How do you grip a surface where a loop of prolines and alanines, with few side chains able to form hydrogen bonds, lies beside aromatic rings and charged helices? That is the problem this site on a TIR domain-containing protein from Pseudomonadota poses for a nanobody. The structures and binding effects described here come from computation, not measurement.

Target: MARDIFVSYSQPDRDSAFALVQQLEARGLSAWIAPRDVSPAADWAAEIIDAIAGAKLMLLVFSGNSNDSDQVRREVERAVHKRLRILPFRIEDVLPSKSLEYFLSAQHWMDAFPPPLQPHIDRLCEHLEAVLGEHAAQPPPTEHRASLAAAPMHPPGAVDAVRLRRLETELARCIGPVAGHLVRGAARGGGDLHAIALRLAPEIDGEPERRNFLEACRQIDQGP

Starting nanobody: EVQLVESGGGLVQPGGSLRLSCAASGRTDNVLWMGWYRQAPGKGRELVAGIIVINDKAGYADSVKGRFTISRDNAKNTLYLQMNSLRPEDTAVYYCAFKGEDDDKRDDLYLKYWGQGTLVTVSS

Structure prediction before any mutation:
């Protein structure tokens, strides 16, 4: 029986991965996770390959542990070969290793930090409900997130903290509390408020919401 | 590491029953799967039954479905195989095996531990 979501995780993250699956399933989302869903009298490697091939999306529980896991890397590689959409859910504030970055740089990421964890899980579940409930077709990744953690080089032209907080509020209306993390990353890239907003706009899934966000940001820039 | 000791083998008549046990000691907290294999004289080792630790989901080879039942007692770290309606072709050395998740380096995805085996002979 095919499951919609293949959950990839490294063994040290097992408790986090299983807790996440319980919440997905409580919302009616269909998830496959080893070892629970492996057939007990079957070839486990073949079962994992088949589960990936039958899934609509891979949910990657991402941490320093998964960065170092050969099993996770092999699963990610197979998902990429099958053109399966991968959604990394970061449970630690670490960047992907070079080996994973090659495969994950075009994907949308979601974060599970800072505590508390539950609001991040709620947003993840809402996102998965929307993605899996909307379409038979895989949405193409259209934005790169690899430079989100790029070091700020110069003081910007002084976008003040008030304007940045207003920008964060507008972004949070579209994508929830992860907006704060993203605004801080985008601000480190420098530029005026408009430049920051343009770097953030791809985080918004819907075109009408994206347009509304950019218009709200123009009004912030005009106002006192 | 895990150490496995099988018991319960012996001589039995066709149609009889035996119950095999596999006692585990050592680190069992990351064991994911437990199972039984058998090896008849001059043949390769074959999977007989397996059980997933987290949910006790059991699976069987076709040759033993309906006759054999795998189970475990988590408090005792013990795996069981109840063998009913035994046939001469069930004659084999039976091995228990555990799979743990500790090994992320090879094409086989999980580390496997074996017991030394227990002989089952089905003969009149």
């Amino acid at each position: 029986m095919a499951r919609d979501i293949f959950v990839s995780y490294s063994q040290p993250d097992r408790d986090s991965a299983f807790a996440l699956v319980q919440q997905l399933e409580a919302r009616g989302l269909s998830a496959w996770i080893a070892p629970r869903d492996v057939s007990p009298a079957a070839d486990w490697a073949a079962e994992i390959i088949d589960a990936i091939a039958g899934a609509k999306l891979m949910l990657l529980v991402f941490s320093g542990n998964s960065n170092d896991s050969d099993q996770v890397r092999r699963e990610v590689e197979r998902a990429v070969h099958k053109r399966l959409r991968i959604l990394p859910f970061r449970i630690e504030d670490v960047l992907p290793s070079k080996s994973l970055e090659y495969f994950l740089s075009a994907q949308h990421w979601m974060d599970a930090f800072p505590p508390p964890l539950q609001p991040h899980i709620d947003r993840l579940c809402e996102h998965l409900e929307a993605v899996l409930g909307e379409h038979a077709a895989q949405p193409p990744p259209t934005e790169h997130r690899a430079s989100l953690a790029a070091a700020p080089m110069h003081p910007p032209g002084a976008v003040d903290a008030v304007r940045l907080r207003r920008l964060e509020t507008e972004l949070a209306r579209c994508i929830g509390p992860v907006a704060g993390h993203l605004v801080r990353g985008a601000a480190r890239g420098g530029g005026d408020l408009h430049a920051i907003a343009l770097r953030l706009a791809p985080e918004i899934d819907g075109e009408p919401e994206r347009r509304n966000f950019l218009e709200a940001c123009r009004q912030i820039d005009q106002g006192p | 590491e895990v150490q496995l000791v099988e018991s319960g083998g012996g001589l039995v008549q066709p149609g009889g029953s035996l119950r095999l046990s596999c006692a585990a000691s050592g680190r069992t907290d990351n064991v994911l799967w437990m199972g039984w294999y058998r090896q008849a004289p001059g043949k390769g080792r074959e999977l007989v039954a397996g059980i997933i630790v987290i949910n006790d989901k059991a699976g069987y080879a076709d040759s033993v479905k309906g006759r054999f039942t795998i189970s475990r007692d988590n408090a005792k770290n013990t795996l069981y195989l109840q063998m009913n309606s035994l046939r001469p072709e069930d004659t084999a050395v039976y091995y228990c095996a555990f799979k743990g998740e500790d090994d992320d380096k090879r094409d086989d995805l999980y580390l496997k531990y074996w017991g030394q085996g227990t002989l089952v002979t089905v003969s009149s």

Numbering runs sequentially along each chain, without an antibody scheme. Each mutant is built on and compared with the reference, the best design so far.

## L109P

In the binder's CDR3, Leu109 only brushes target Trp44 and Ile48. Claim: L109P binds better than the reference. Agree or disagree?

Prediction: Disagree; it's about equal. The pose shifts and proline rests against target Gln71, apparently an even trade.

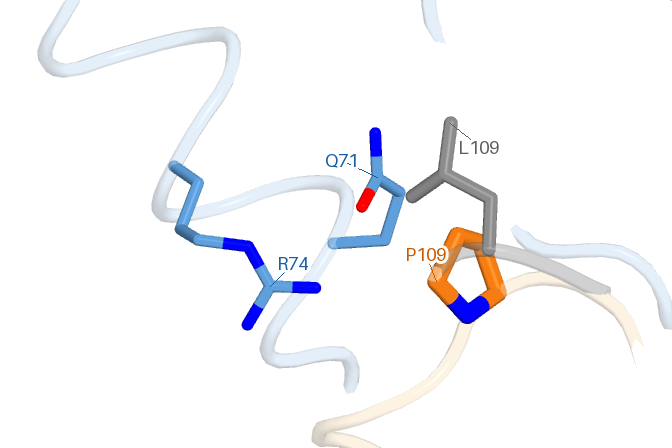
L109P near target Gln71 and Arg74, old binder overlaid on the new pose, with the old side chain gray, the new orange and target residues blue. Each close-up shows one of several predicted models, with close polar atoms joined by dashes; the text counts only contacts that most of the models share.

## I51K

Ile51 in CDR2 grazes target Pro40. What does I51K do to binding strength?

Prediction: Very little. Lysine is just as marginal a contact, which probably explains the tolerance.

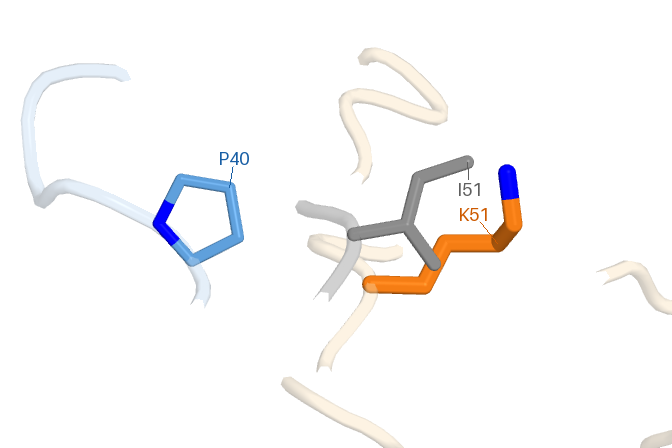
I51K beside target Pro40.

## D104E

CDR3's Asp104 sits near another negative charge, target Asp70. Is D104E enhancing, neutral or detrimental?

Prediction: Neutral. Glutamate leaves Asp70 behind but finds no lasting partner, suggesting the repulsion costs little.

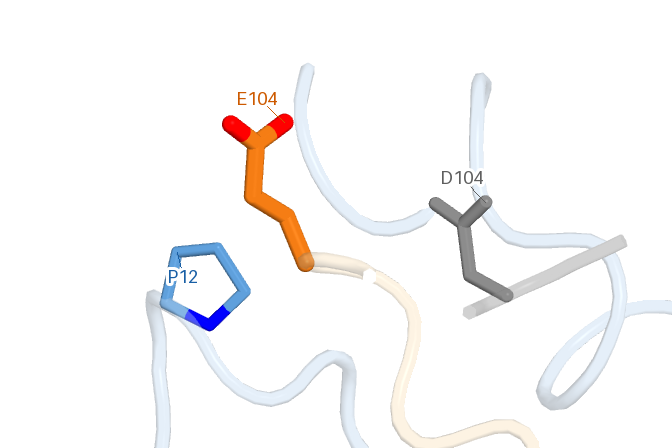
D104E and target Pro12, old binder overlaid on the new pose.

## I52V and E101D

Ile52 in CDR2 lies against target Pro35, Pro40 and Trp44, while Glu101 in CDR3 touches target Gln11. Shorten both with I52V and E101D: gain, loss or wash?

Prediction: Loss. The mutant cannot be placed reliably. Shorter side chains may fall short of their partners, but neither mutation can be blamed individually.

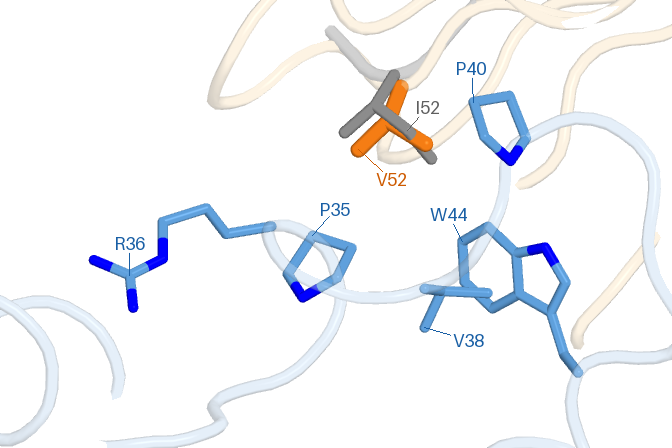
I52V overlaid on the reference pose, near target Pro35, Pro40 and Trp44.

## G50V

Gly50 in CDR2 makes glancing contact with target Pro40. Would G50V lose grip?

Prediction: Yes, its grip loosens sharply, and the binding geometry becomes uncertain. There may be no room for a branched side chain so near the target loop.

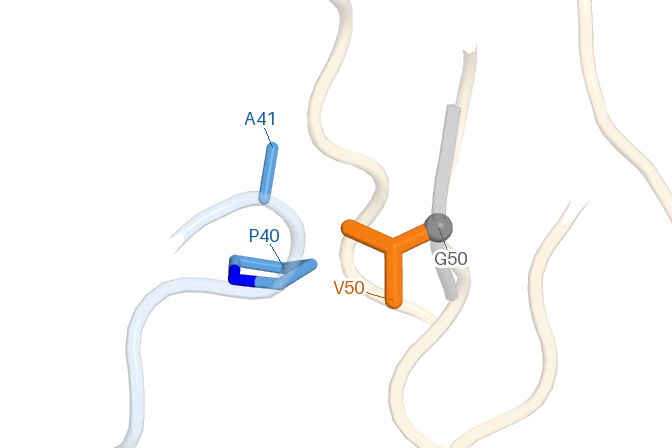
G50V overlaid on the reference pose, near target Pro40 and Ala41.

## I52W and N55R

Ile52 contacts target Pro35, Pro40 and Trp44; its CDR2 neighbour Asn55 hardly reaches target Arg36. Claim: I52W with N55R beats the reference. Agree or disagree?

Prediction: Disagree; it binds far worse, with no trustworthy pose. Tryptophan could crowd the prolines, or arginine could repel Arg36. This mutant cannot separate the two.

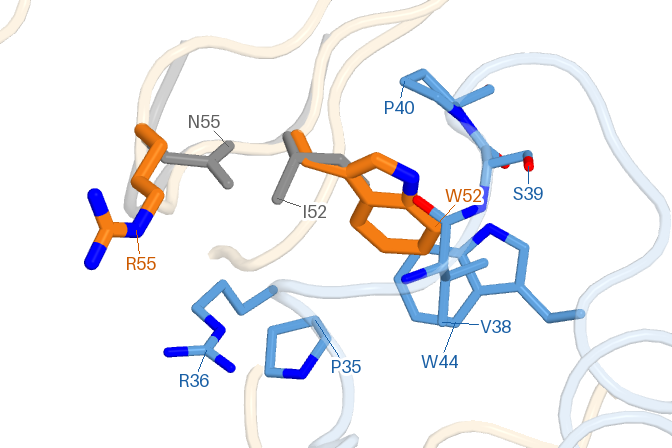
I52W and N55R overlaid on the reference pose, near target Pro35, Arg36, Pro40 and Trp44.

## E101W

Glu101 rests on target Gln11. How does E101W affect binding strength?

Prediction: It increases, and this mutant becomes the reference. Tryptophan also rests on Gln11, so the partner alone explains little. Plausibly, a broad ring covers it better and is easier to pull out of water than a carboxylate.

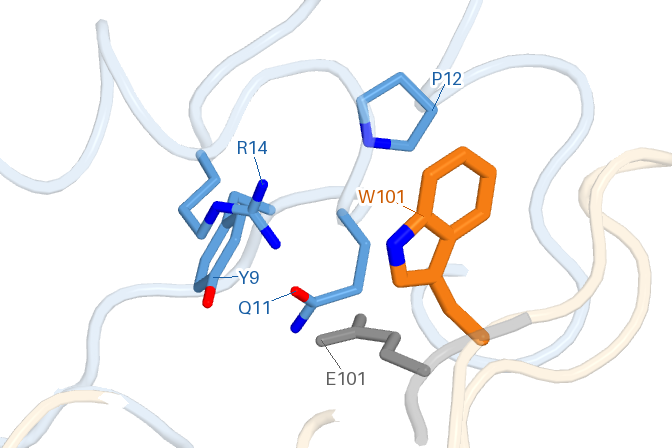
E101W among target Tyr9, Gln11, Pro12 and Arg14.

## I54L and K99I

Ile54 in CDR2 touches target Phe18, and CDR3's Lys99 now only skims target Trp44. Together, are I54L and K99I enhancing, neutral or detrimental?

Prediction: Enhancing, and both join the reference. Leu54 keeps Phe18 and adds target Pro35 and Arg36, while Ile99 settles against Trp44. Elsewhere, binder Leu47, Asp108 and Tyr110 pick up target Ala42, Ser69 and Gln71 respectively, though Ile52 loses Trp44. Better nonpolar fit is a likely reason, but the credit belongs to the pair.

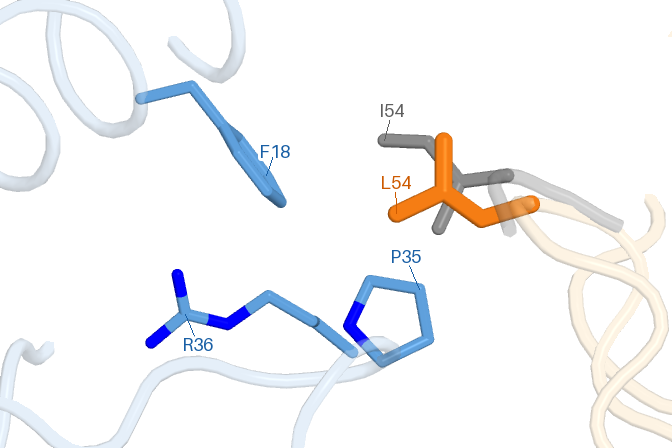
I54L beside target Phe18, Pro35 and Arg36.

## W33R

Trp33 in CDR1 hydrogen-bonds to the backbone of target Pro40 and leans on target Trp44. Quick check on W33R: gain, loss or wash?

Prediction: Gain, so it is carried forward. Arginine hydrogen-bonds to the backbone at both Pro40 and Ala42 while lying against Pro40 and Trp44. Its long, donor-rich side chain seems suited to a loop whose polar handles are mostly backbone.

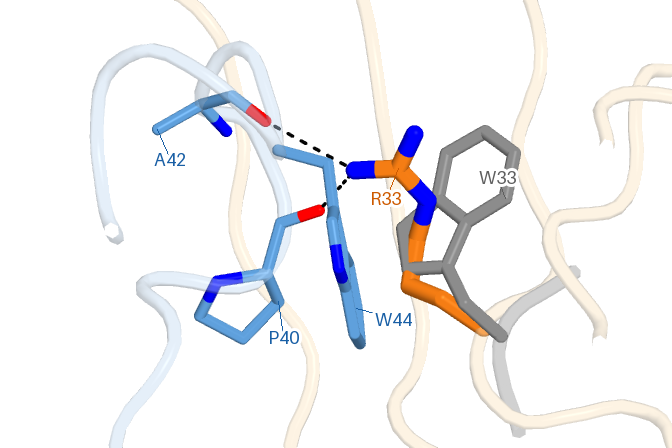
W33R with target Pro40, Ala42 and Trp44.

## R33Y

Arg33 now bridges the target backbone at Pro40 and Ala42. Would R33Y lose grip?

Prediction: Yes, it loosens, so arginine stays. Tyrosine keeps the Pro40 bond and the packing but, like tryptophan, misses Ala42, which may be decisive. Binder Asp108 also loses target Ser69. New contacts, Ile52 with target Val38 and a salt bridge from Lys112 to target Asp43, fail to compensate.

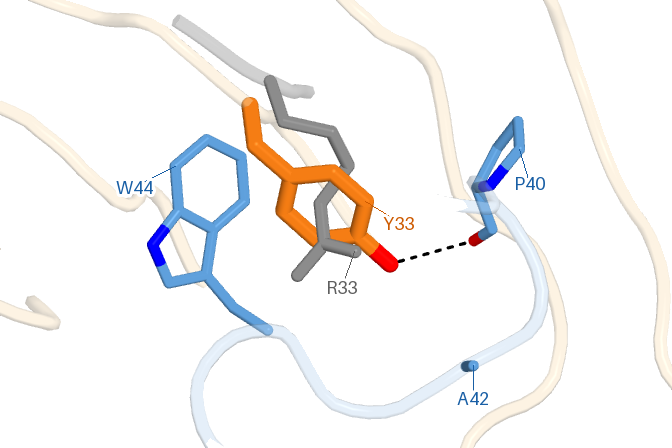
R33Y with target Pro40, Ala42 and Trp44.

## K57R

Lys57 in CDR2 lies along target Pro40. Claim: K57R is the better binder. Agree or disagree?

Prediction: Disagree; it's about equal, and lysine stays. Arginine retains Pro40 and adds hydrogen bonds to the target backbone at Arg36 and Val38. These may only repay the cost of shedding water and immobilizing a flexible side chain.

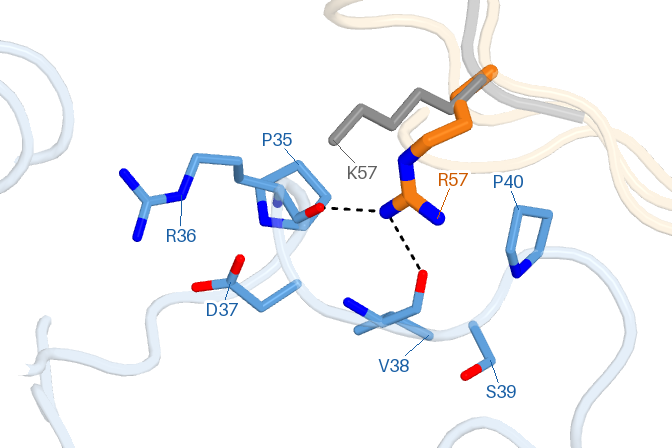
K57R alongside the target loop from Pro35 to Pro40.

## G59L

Gly59 in CDR2 lightly touches target Pro40 and Ala41. What does G59L do to binding strength?

Prediction: It drops steeply, and no dependable pose emerges. As at position 50, glycine's value may be the space it leaves for the target loop.

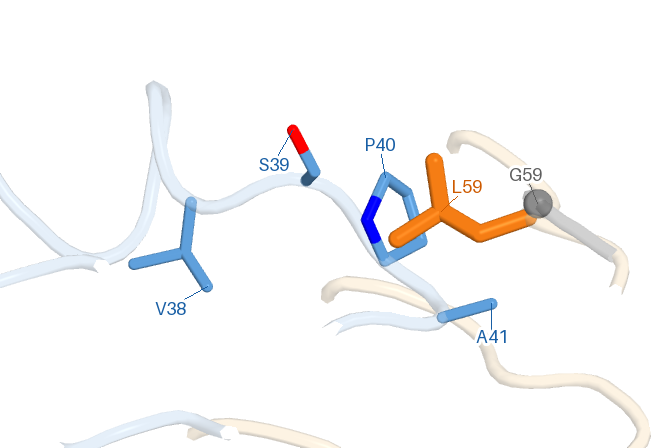
G59L overlaid on the reference pose, near target Val38, Ser39, Pro40 and Ala41.

## K57M

Back to Lys57 and its contact with target Pro40: is K57M enhancing, neutral or detrimental?

Prediction: Strongly detrimental. Methionine still touches Pro40, and binder Asp108 loses target Ser69, which hardly explains so large a drop. Since lysine and arginine perform alike, a positive tip may matter.

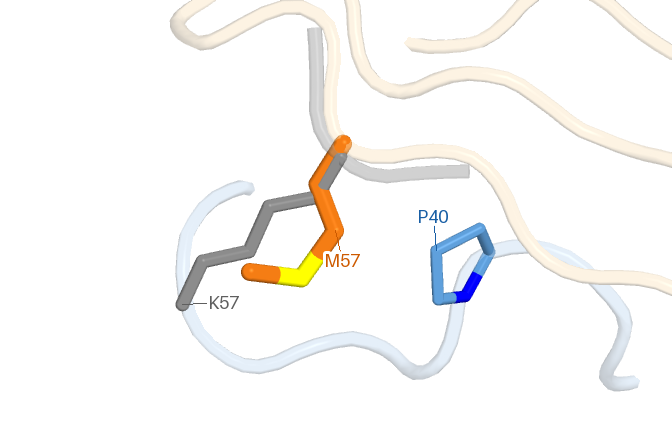
K57M beside target Pro40.

## L109S

In the current reference, Leu109 lies against target Asp70, Gln71 and Arg74. Is L109S a gain, loss or wash?

Prediction: Wash, so leucine stays. Serine hydrogen-bonds to Arg74, and binder Tyr110 gains a hydrogen bond to target Gln11. These seem to offset the lost packing; as with proline, the position looks forgiving.

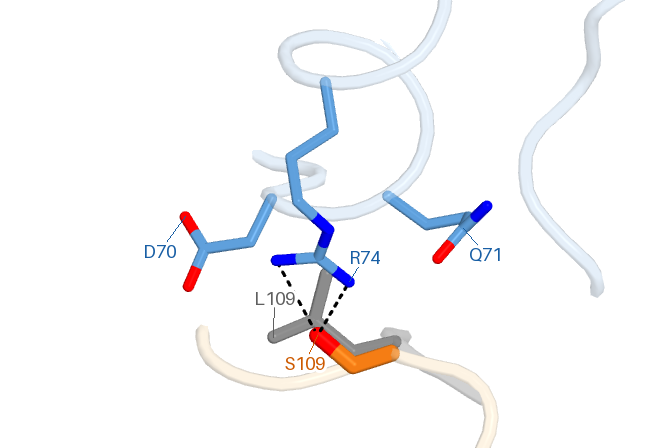
L109S near target Asp70, Gln71 and Arg74, old binder overlaid on the new pose.

## What this target wants

The best design carries W33R, I54L, K99I and E101W. It is predicted to bind far better than the starting nanobody, with moderate confidence in the modelled interface.

Final nanobody: EVQLVESGGGLVQPGGSLRLSCAASGRTDNVLRMGWYRQAPGKGRELVAGIIVLNDKAGYADSVKGRFTISRDNAKNTLYLQMNSLRPEDTAVYYCAFIGWDDDKRDDLYLKYWGQGTLVTVSS

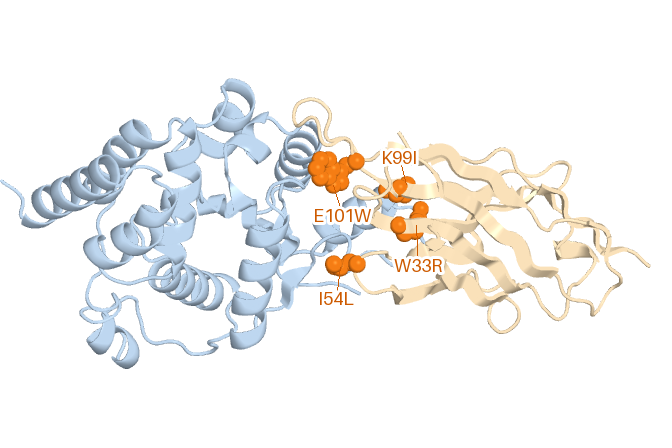
The final complex, target pale blue and binder pale orange, with side chains changed from the start as orange spheres.

The predictions favor nonpolar cover for the target's rings: binder Ile99 and Tyr110 on Trp44, Leu54 on Phe18, and Ile52 on Pro35 and Pro40. They also favor tryptophan at 101, which in the final model covers target Gln11 and Pro12 and hydrogen-bonds to Gln11. Binder Asp108 supplies hydrogen bonds to target Ser10, Ser69 and the Asp70 backbone, though it is never mutated.

Around the target's Pro40 loop, the preferred choices are arginine at 33 to reach the backbone, lysine or arginine at 57, and glycine at 50 and 59. Positions 51, 104 and 109 tolerate the substitutions tried. The predictions argue against bulk at those glycines, trading Arg33 for an aromatic, and removing the charge at 57. Resizing Ile52 also looks risky, although it is only tested alongside other mutations.